Scientist: The target is an EF-hand domain-containing protein from Agaricomycotina: MTSTQLLDEEGAITVKFEECLKAIFAKYCTPKSTDGSLSKDAHLTDEGLDAFAKDTNGSPFSQETKDEILEFMDATEDGFLTFKGFLQVYQLQTENDEEETWKDLSRHGYDRSLEK

The starting antibody Fv, numbered sequentially along each chain, is: VH: DVQLQESGPSLVKPSQTLSLTCSVTGDSRKRRRWSWIRKFPGNRLEYMGYVYYDGSTYYNPSLKSRISITRDTSKNQYYLDLNSVTTEDTATYYCANLSGNYWGQGTLVTVSA VL: DIVLTQSPATLSVTPGNSVSLSCRASQSIGLNLHWYQQKSHESPRLLIKYASMLESGIPSRFRGRGRGTRFRLSINSVETEDFGMYFCQQAFTLPRTFGGGTKLEIK

Co-folded model of the target and the binder:
């Protein structure tokens, strides 16, 4: 088996997968990260979420999709996706269709060992 | 902190319209779906419908054309109208956000002659 | 409409013991199942979303699992505040529907 584990036996995001997701989130977050670390109030604005979707899926999310994400996943008081919410999106996607998550990771430069 | 409270009459006569208000405080978000749910005697829960921030709605087909959910965004209030009620509409009525992590306290409405 | 069947209808347990509650869907709903607790004279309280995601502020003795048509809610070492009604809800398709509930009561 050559693929690194994305979810542990309890269904939680593994440390290595979380680190990859943090680096991806940091590309699009506000306030901007300069070294991959996140401020505690880091979030994706509407434009950040669209840029993420464009780079990852080839097009921005529809408004309906953004609204569903923001209604169900962790978000700021003003309704912007937090890093915790971003992890929740990927936990749900990976439980449902792990290969879709591997495609997303590949588009951000990660191989099946979560290395660049 | 987001709080929801239902208000309206506790007794409605058959064939009348049941009208309730959900008042929302402490919420800074603009893009929420606000739902109405009712609980019948015997602990059966029924999802009635929602209204979205843009005024669009969803209604449970079981309520046919009897239901209307509307909003006043300036007051942050959401309204349920259920027409032509019968004794089978006796229930505790709740408002909640779509994801279900905020609920009002519930208001019992009895439909009786 | 998607029918959710909860079993057992009533579950009697001595505090400190563990229990498991069942919810079965009439068709596959993927992970789109939520669990609520409702105590007497209170509003429903969201415990678990998407089959297994514990809601903020909910004790870790609650655990959800399942996918497709079969789901379970486990409570490890039941405490006295856990007695009440438990409902599952599907959010896969409209109208959203609820199970008939399981009453958790003291033995």
């Amino acid at each position: 088996m050559t693929s690194t584990q994305l979810l542990d036996e309890e269904g939680a995001i593994t440390v290595k997968f979380e680190e990859c997701l943090k680096a991806i989130f940091a590309k699009y977050c506000t306030p901007k990260s300069t070294d991959g670390s996140l401020s505690k109030d880091a979030h994706l604005t509407d434009e950040g979420l669209d840029a993420f979707a464009k780079d990852t899926n080839g097009s921005p999310f529809s408004q309906e999709t953004k609204d569903e994400i923001l209604e169900f996943m962790d978000a700021t008081e003003d309704g912007f996706l937090t890093f915790k919410g971003f992890l929740q999106v990927y936990q749900l996607q990976t439980e449902n269709d792990e290969e879709e998550t591997w495609k997303d990771l590949s588009r951000h430069g990660y191989d099946r060992s979560l290395e660049k | 902190d987001v709080q929801l409270q239902e208000s309206g009459p506790s007794l409605v006569k058959p064939s009348q319209t049941l009208s309730l208000t959900c008042s929302v405080t402490g919420d800074s978000r603009k893009r929420r779906r606000w739902s109405w749910i009712r609980k019948f005697p015997g602990n059966r829960l029924e999802y009635m419908g929602y209204v979205y921030y843009d005024g669009s709605t969803y209604y449970n087909p079981s309520l046919k054309s009897r239901i209307s959910i509307t909003r006043d965004t300036s007051k942050n209030q959401y309204y349920l109208d259920l027409n032509s009620v019968t004794t089978e509409d006796t229930a505790t009525y709740y408002c909640a956000n779509l994801s279900g992590n905020y609920w009002g306290q519930g208001t019992l409405v009895t439909v009786s002659a | 409409d998607i029918v959710l069947t909860q079993s057992p209808a009533t579950l009697s347990v001595t505090p400190g013991n563990s229990v498991s509650l069942s919810c079965r869907a009439s068709q596959s709903i993927g992970l789109n199942l939520h669990w609520y607790q409702q105590k007497s004279h209170e509003s429903p309280r969201l415990l678990i979303k998407y089959a297994s995601m514990l809601e903020s502020g909910i004790p870790s003795r609650f655990r959800g699992r399942g996918r497709g048509t079969r789901f379970r809610l486990s409570i490890n070492s039941v405490e006295t505040e856990d007695f009440g009604m438990y409902f599952c809800q599907q959010a896969f398709t409209l109208p959203r529907t609820f199970g008939g509930g399981t009453k958790l009561e003291i033995k």

All structures and binding effects here are computed, not measured.

Would R to Q at heavy position 31, with Y to F at light 50, help or hurt?

Colleague: Hurt badly, the predictions say. In the parent sequence, heavy R31 forms a salt bridge with target D67, and light Y50 rests against target F72, M73 and L92. The mutant loses a charge and a hydroxyl and has no reliable pose, so either could matter.

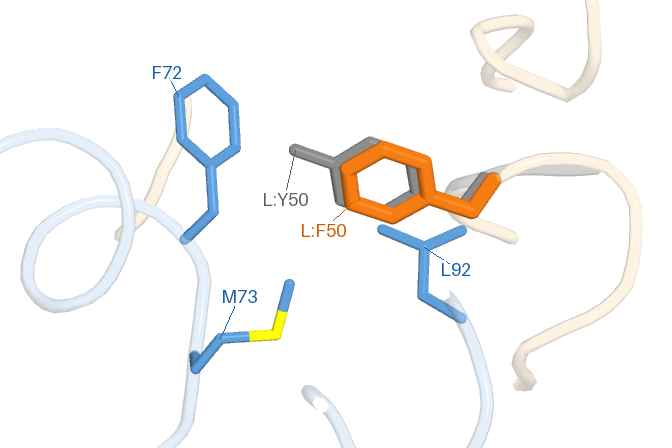
Light Y50F, overlaid on the parent's pose near target F72, M73 and L92, with old side chains gray, new ones orange and target residues blue. Only one of the repeated predictions is pictured each time, with dashes for its possible hydrogen bonds; the text follows the consensus of the predictions, so the two can differ.

Scientist: What would you anticipate from D to S at heavy 54 and L to F at heavy 98?

Colleague: A predicted improvement, so both carry forward. Position 54 makes no lasting contact either way. Heavy F98, in CDR-H3, meets target E71 and F72 as leucine did, perhaps fitting better with its ring. Heavy R29 also gains contact with target E77 and D78.

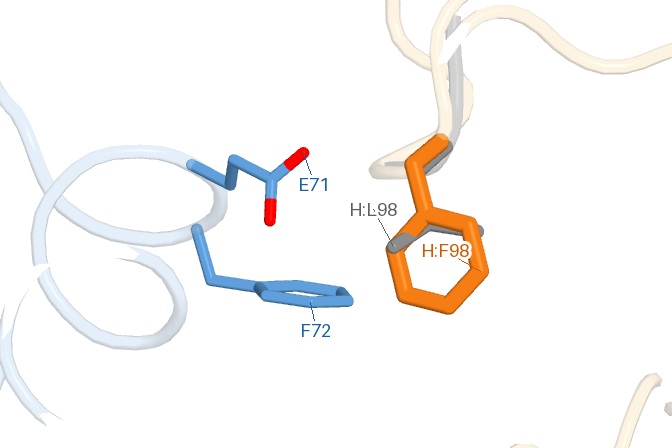
Heavy L98F beside target E71 and F72.

Scientist: True or false: L to A at light 31 plus H to V at light 34 weakens binding.

Colleague: True, and greatly, as modelled. In CDR-L1, L31 lay against target L92 and E95, while H34 grazed target F72. Smaller side chains may leave that surface uncovered, but no dependable pose emerges.

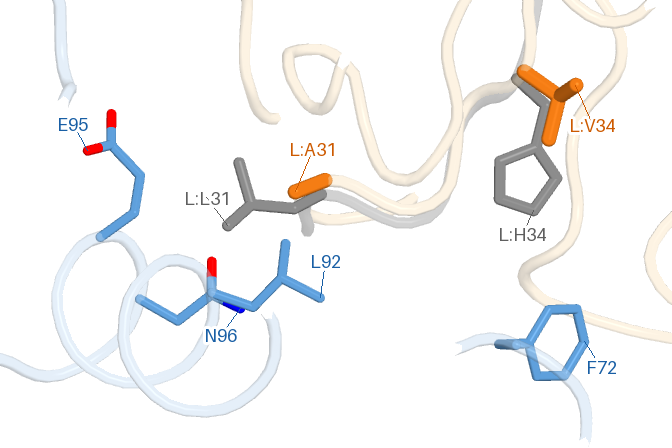
Light L31A and H34V near target F72, L92, E95 and N96.

Scientist: Does R to V at heavy 29, with K to W at light 49, help or hurt?

Colleague: It is predicted to hurt severely, leaving the pose uncertain. Heavy R29 and light K49 hydrogen-bonded to the target backbone at L70 and F72, respectively. Valine's side chain cannot do that, and bulky tryptophan probably cannot mimic lysine.

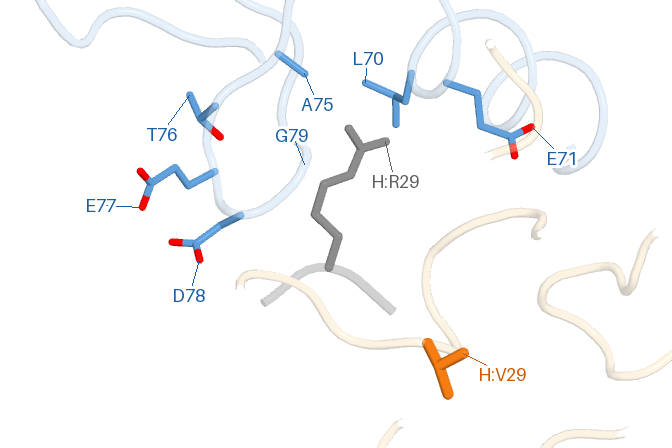
Heavy R29V, overlaid on the parent's pose near target L70 and E77 to G79.

Scientist: Suppose we try S to K at heavy 28 and Y to M at light 50?

Colleague: Expect a steep decline. Heavy K28 trades serine's hydrogen bonds to target E77 and D78 for a salt bridge with D78. Light M50 loses target M73, and heavy F98 loses target F72. The new charge pair apparently cannot offset those losses.

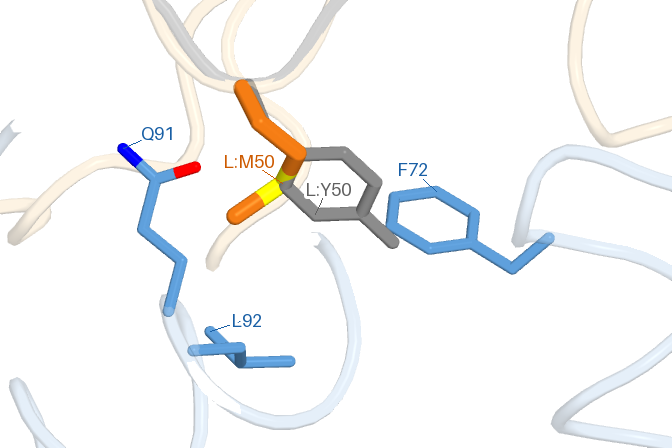
Light Y50M near target F72, Q91 and L92, with the parent overlaid on the mutant's pose.

Scientist: True or false: W to R at heavy 34 with A to L at light 91 binds less tightly.

Colleague: False; predicted binding is tighter, and this becomes the parent sequence. Heavy 34 has no steady contact before or after. Light L91, in CDR-L3, reaches target F72, which alanine did not. Extra hydrophobic contact is a plausible cause, though neither mutation appears alone.

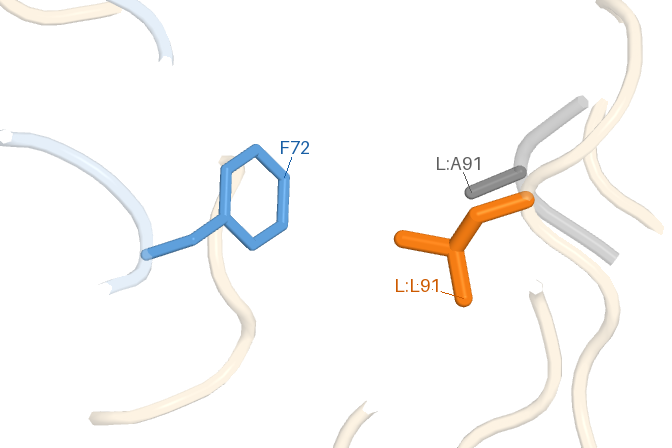
Light A91L beside target F72.

Scientist: Would R to M at heavy 29 and S to L at heavy 99 help or hurt?

Colleague: Hurt considerably, by prediction. M29 gives up arginine's hold on target L70 and the E77 to G79 loop. L99 still meets target F72 but loses serine's hydrogen bond to the target E71 backbone. Hydrophobic bulk seems a poor substitute for these polar contacts.

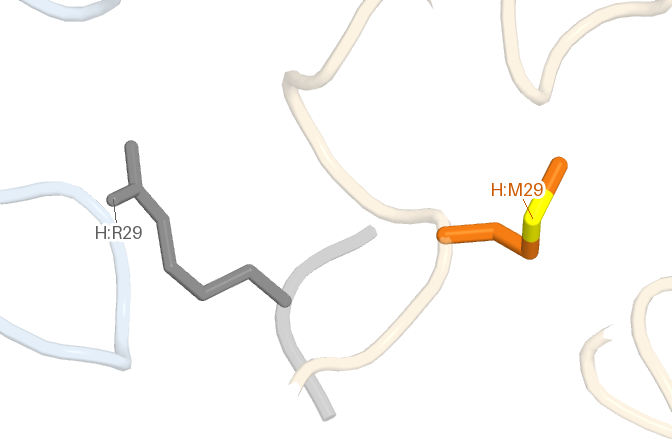
Heavy R29M, with the parent overlaid on the mutant's pose and no target residue near enough to draw.

Scientist: What about three light mutations: G to N at 30, A to V at 51 and S to R at 52?

Colleague: A computed improvement, and all three are kept. N30 adds a hydrogen bond to target N96, while V51 makes no steady contact. Serine 52 only brushed target Q91, whereas arginine bonds to the target's E10 backbone and forms a salt bridge with its E95. The longer polar side chains probably extend the interface.

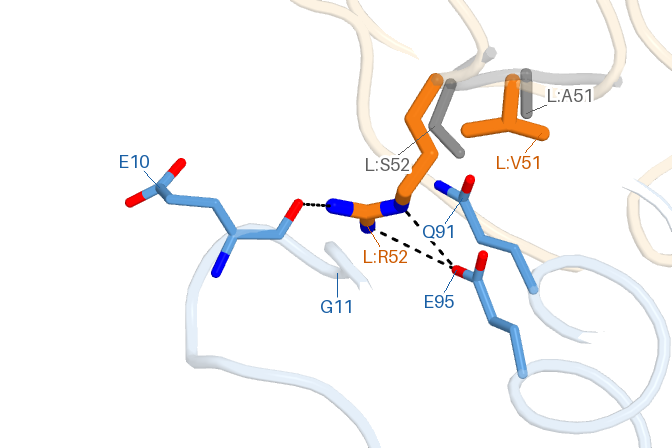
Light S52R and A51V near target E10, G11, Q91 and E95.

Scientist: True or false: R to S at heavy 33, S to R at heavy 99 and R to S at light 52 together weaken binding.

Colleague: True; the predicted loss is large, with no trustworthy pose. Heavy R33 paired with target E68 and E71, and light R52 with target E95. Both charges disappear, and arginine may crowd the space heavy S99 occupied against target E71 and F72.

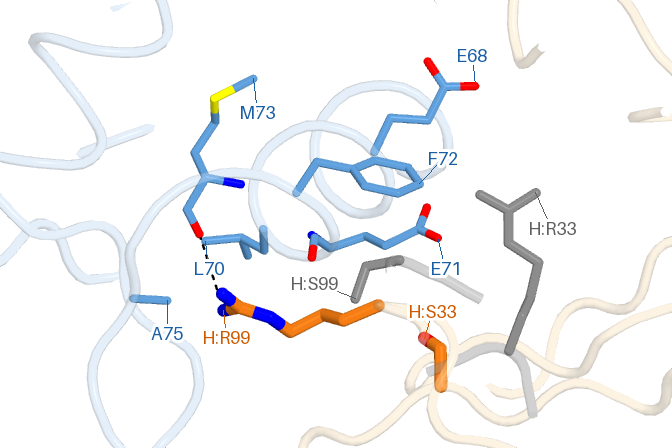
Heavy S99R and R33S near target E68, E71 and F72.

Scientist: Do R to P at heavy 29 and N to I at light 30 help or hurt?

Colleague: They hurt, in the prediction. Heavy P29 loses the bond to target L70 and the neighboring loop contacts. Light I30 merely skims target N96, where asparagine hydrogen-bonded. Both sites appear to prefer polar partners.

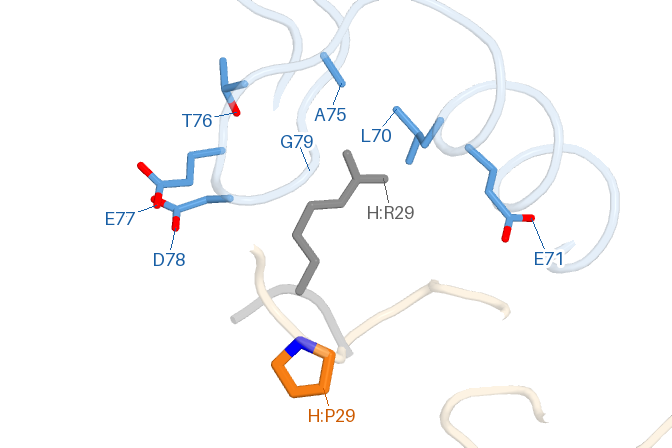
Heavy R29P near target L70 and E77 to G79.

Scientist: What would you expect from F to V at heavy 98 with R to S at light 52?

Colleague: A predicted decline. Heavy V98 hardly reaches target E71 and F72, where phenylalanine sat snugly. Light S52 loses the links to target E10 and E95. Either shortening could contribute.

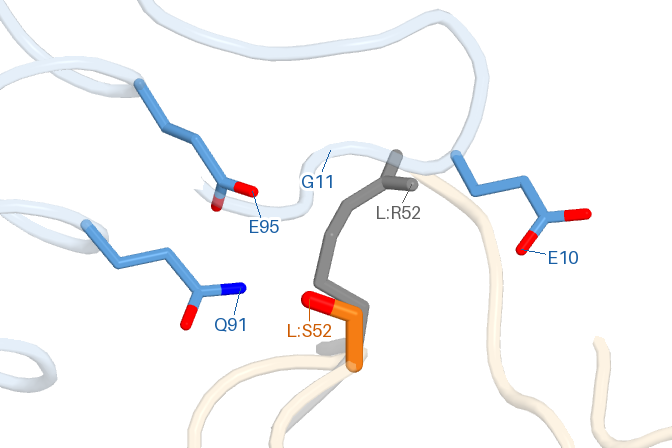
Light R52S near target E10, G11, Q91 and E95.

Scientist: True or false: F to G at heavy 98, again with R to S at light 52, binds less tightly than the parent sequence.

Colleague: True, far less tightly in the prediction. The same contacts fade, and heavy R31 also loses its salt bridge with target D67. Only position 98 differs from the previous mutant, suggesting that bulk there, or a less flexible loop, steadies the interface.

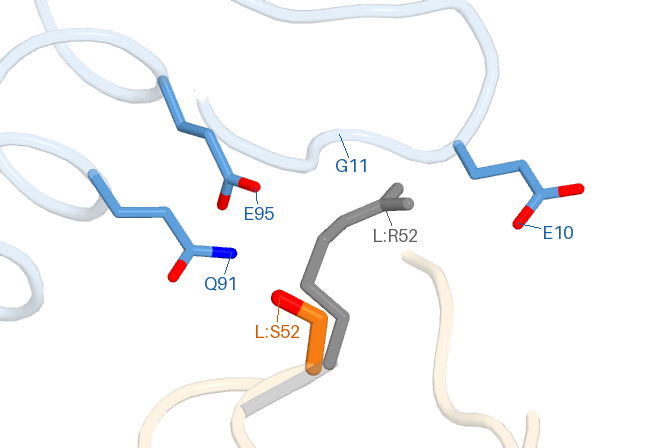
Light R52S, in the heavy G98 mutant, near target E10, G11, Q91 and E95.

Scientist: Would N to G at 30, R to N at 52 and R to A at 96, all light, help or hurt?

Colleague: Neither, really, as computed, so the parent sequence stays. G30 loses the bond to target N96, and A96 gives up only a glancing contact with target F72. N52 keeps the target E10 backbone bond and adds one to target Q91. Light R67 takes over the salt bridge with target E95, which may compensate.

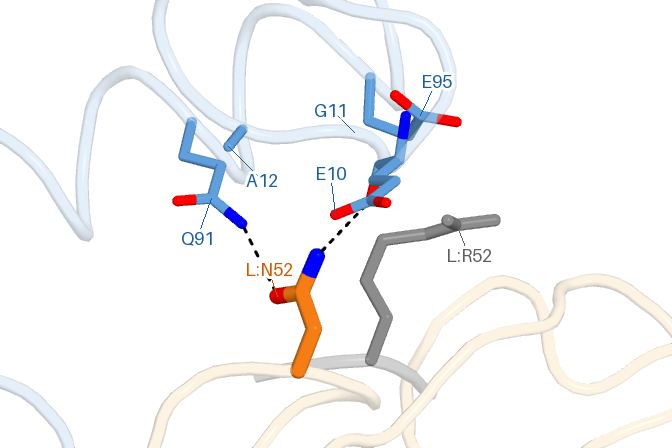
Light R52N near target E10, Q91 and E95.

Scientist: And if we try N to T at light 30 and Y to L at light 50?

Colleague: A sharp predicted decline. T30 loses the hydrogen bond to target N96. L50, in CDR-L2, loses target F72 and only grazes target M73 and L92. Since the previous mutant tolerated losing N30, tyrosine's removal is the likelier cause.

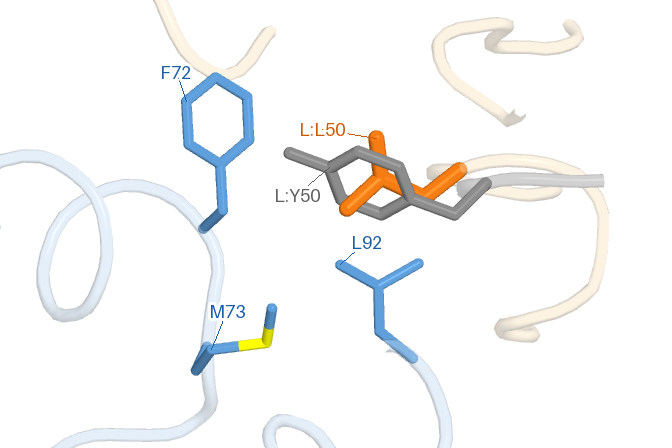
Light Y50L near target F72, M73 and L92.

Scientist: True or false: Y to E at heavy 52 with F to W at heavy 98 weakens binding.

Colleague: False; predicted binding strengthens, and both carry forward. Heavy E52 loses tyrosine's hydrogen bond to target D67. Heavy W98 keeps contact with target E71 and F72 and adds a hydrogen bond to target E68, although heavy R33 loses its bridge there. Tryptophan's broad ring and NH donor may explain the gain, but the mutations are not separated.

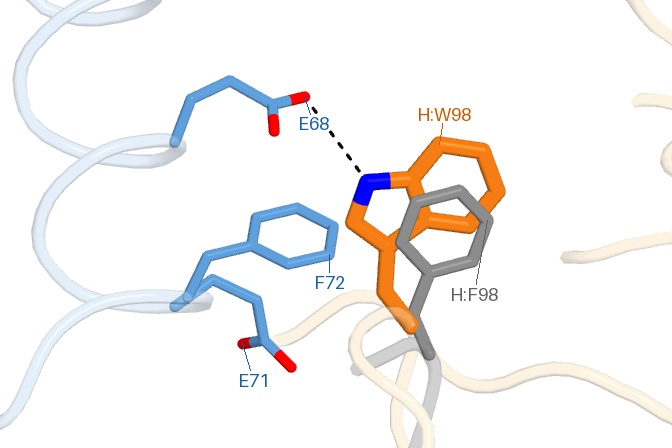
Heavy F98W beside target E68, E71 and F72.

Scientist: Which design is best overall?

Colleague: That last mutant, predicted to bind far better than the start: VH: DVQLQESGPSLVKPSQTLSLTCSVTGDSRKRRRRSWIRKFPGNRLEYMGYVEYSGSTYYNPSLKSRISITRDTSKNQYYLDLNSVTTEDTATYYCANWSGNYWGQGTLVTVSA VL: DIVLTQSPATLSVTPGNSVSLSCRASQSINLNLHWYQQKSHESPRLLIKYVRMLESGIPSRFRGRGRGTRFRLSINSVETEDFGMYFCQQLFTLPRTFGGGTKLEIK

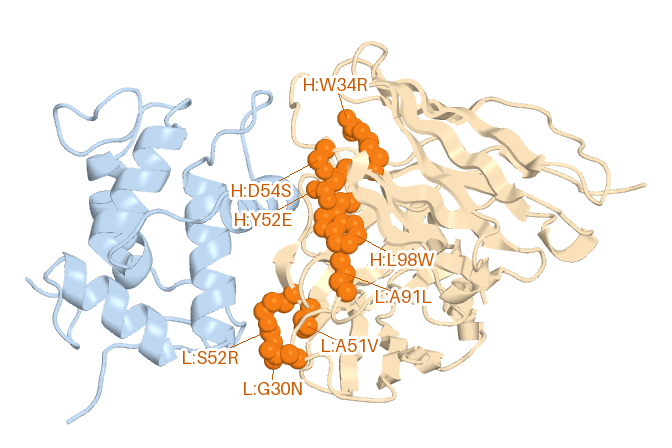
The final complex, with the target pale blue, the binder pale orange and changed side chains as orange spheres.

Scientist: So what does this target want from a binder?

Colleague: The predictions favor surrounding target F72 with a large aromatic at heavy 98, tyrosine at light 50 and leucine at light 91, with light L31 covering target L92.

Around that center, they favor positive charges facing the target's acidic residues: heavy R31 for D67, heavy R32 or R33 for E71, light R63 for E10 and light R52 or R67 for E95. Heavy R29 and light K49 bond to the target backbone, while serines at heavy 28 and 99 supply compact hydrogen bonding. Light N30 adds a bond but appears dispensable.

They argue against shrinking heavy 98 or light 31, replacing light Y50, putting nonpolar residues at heavy 29 or enlarging heavy 99. Every mutant combines mutations, so these individual preferences remain inferences.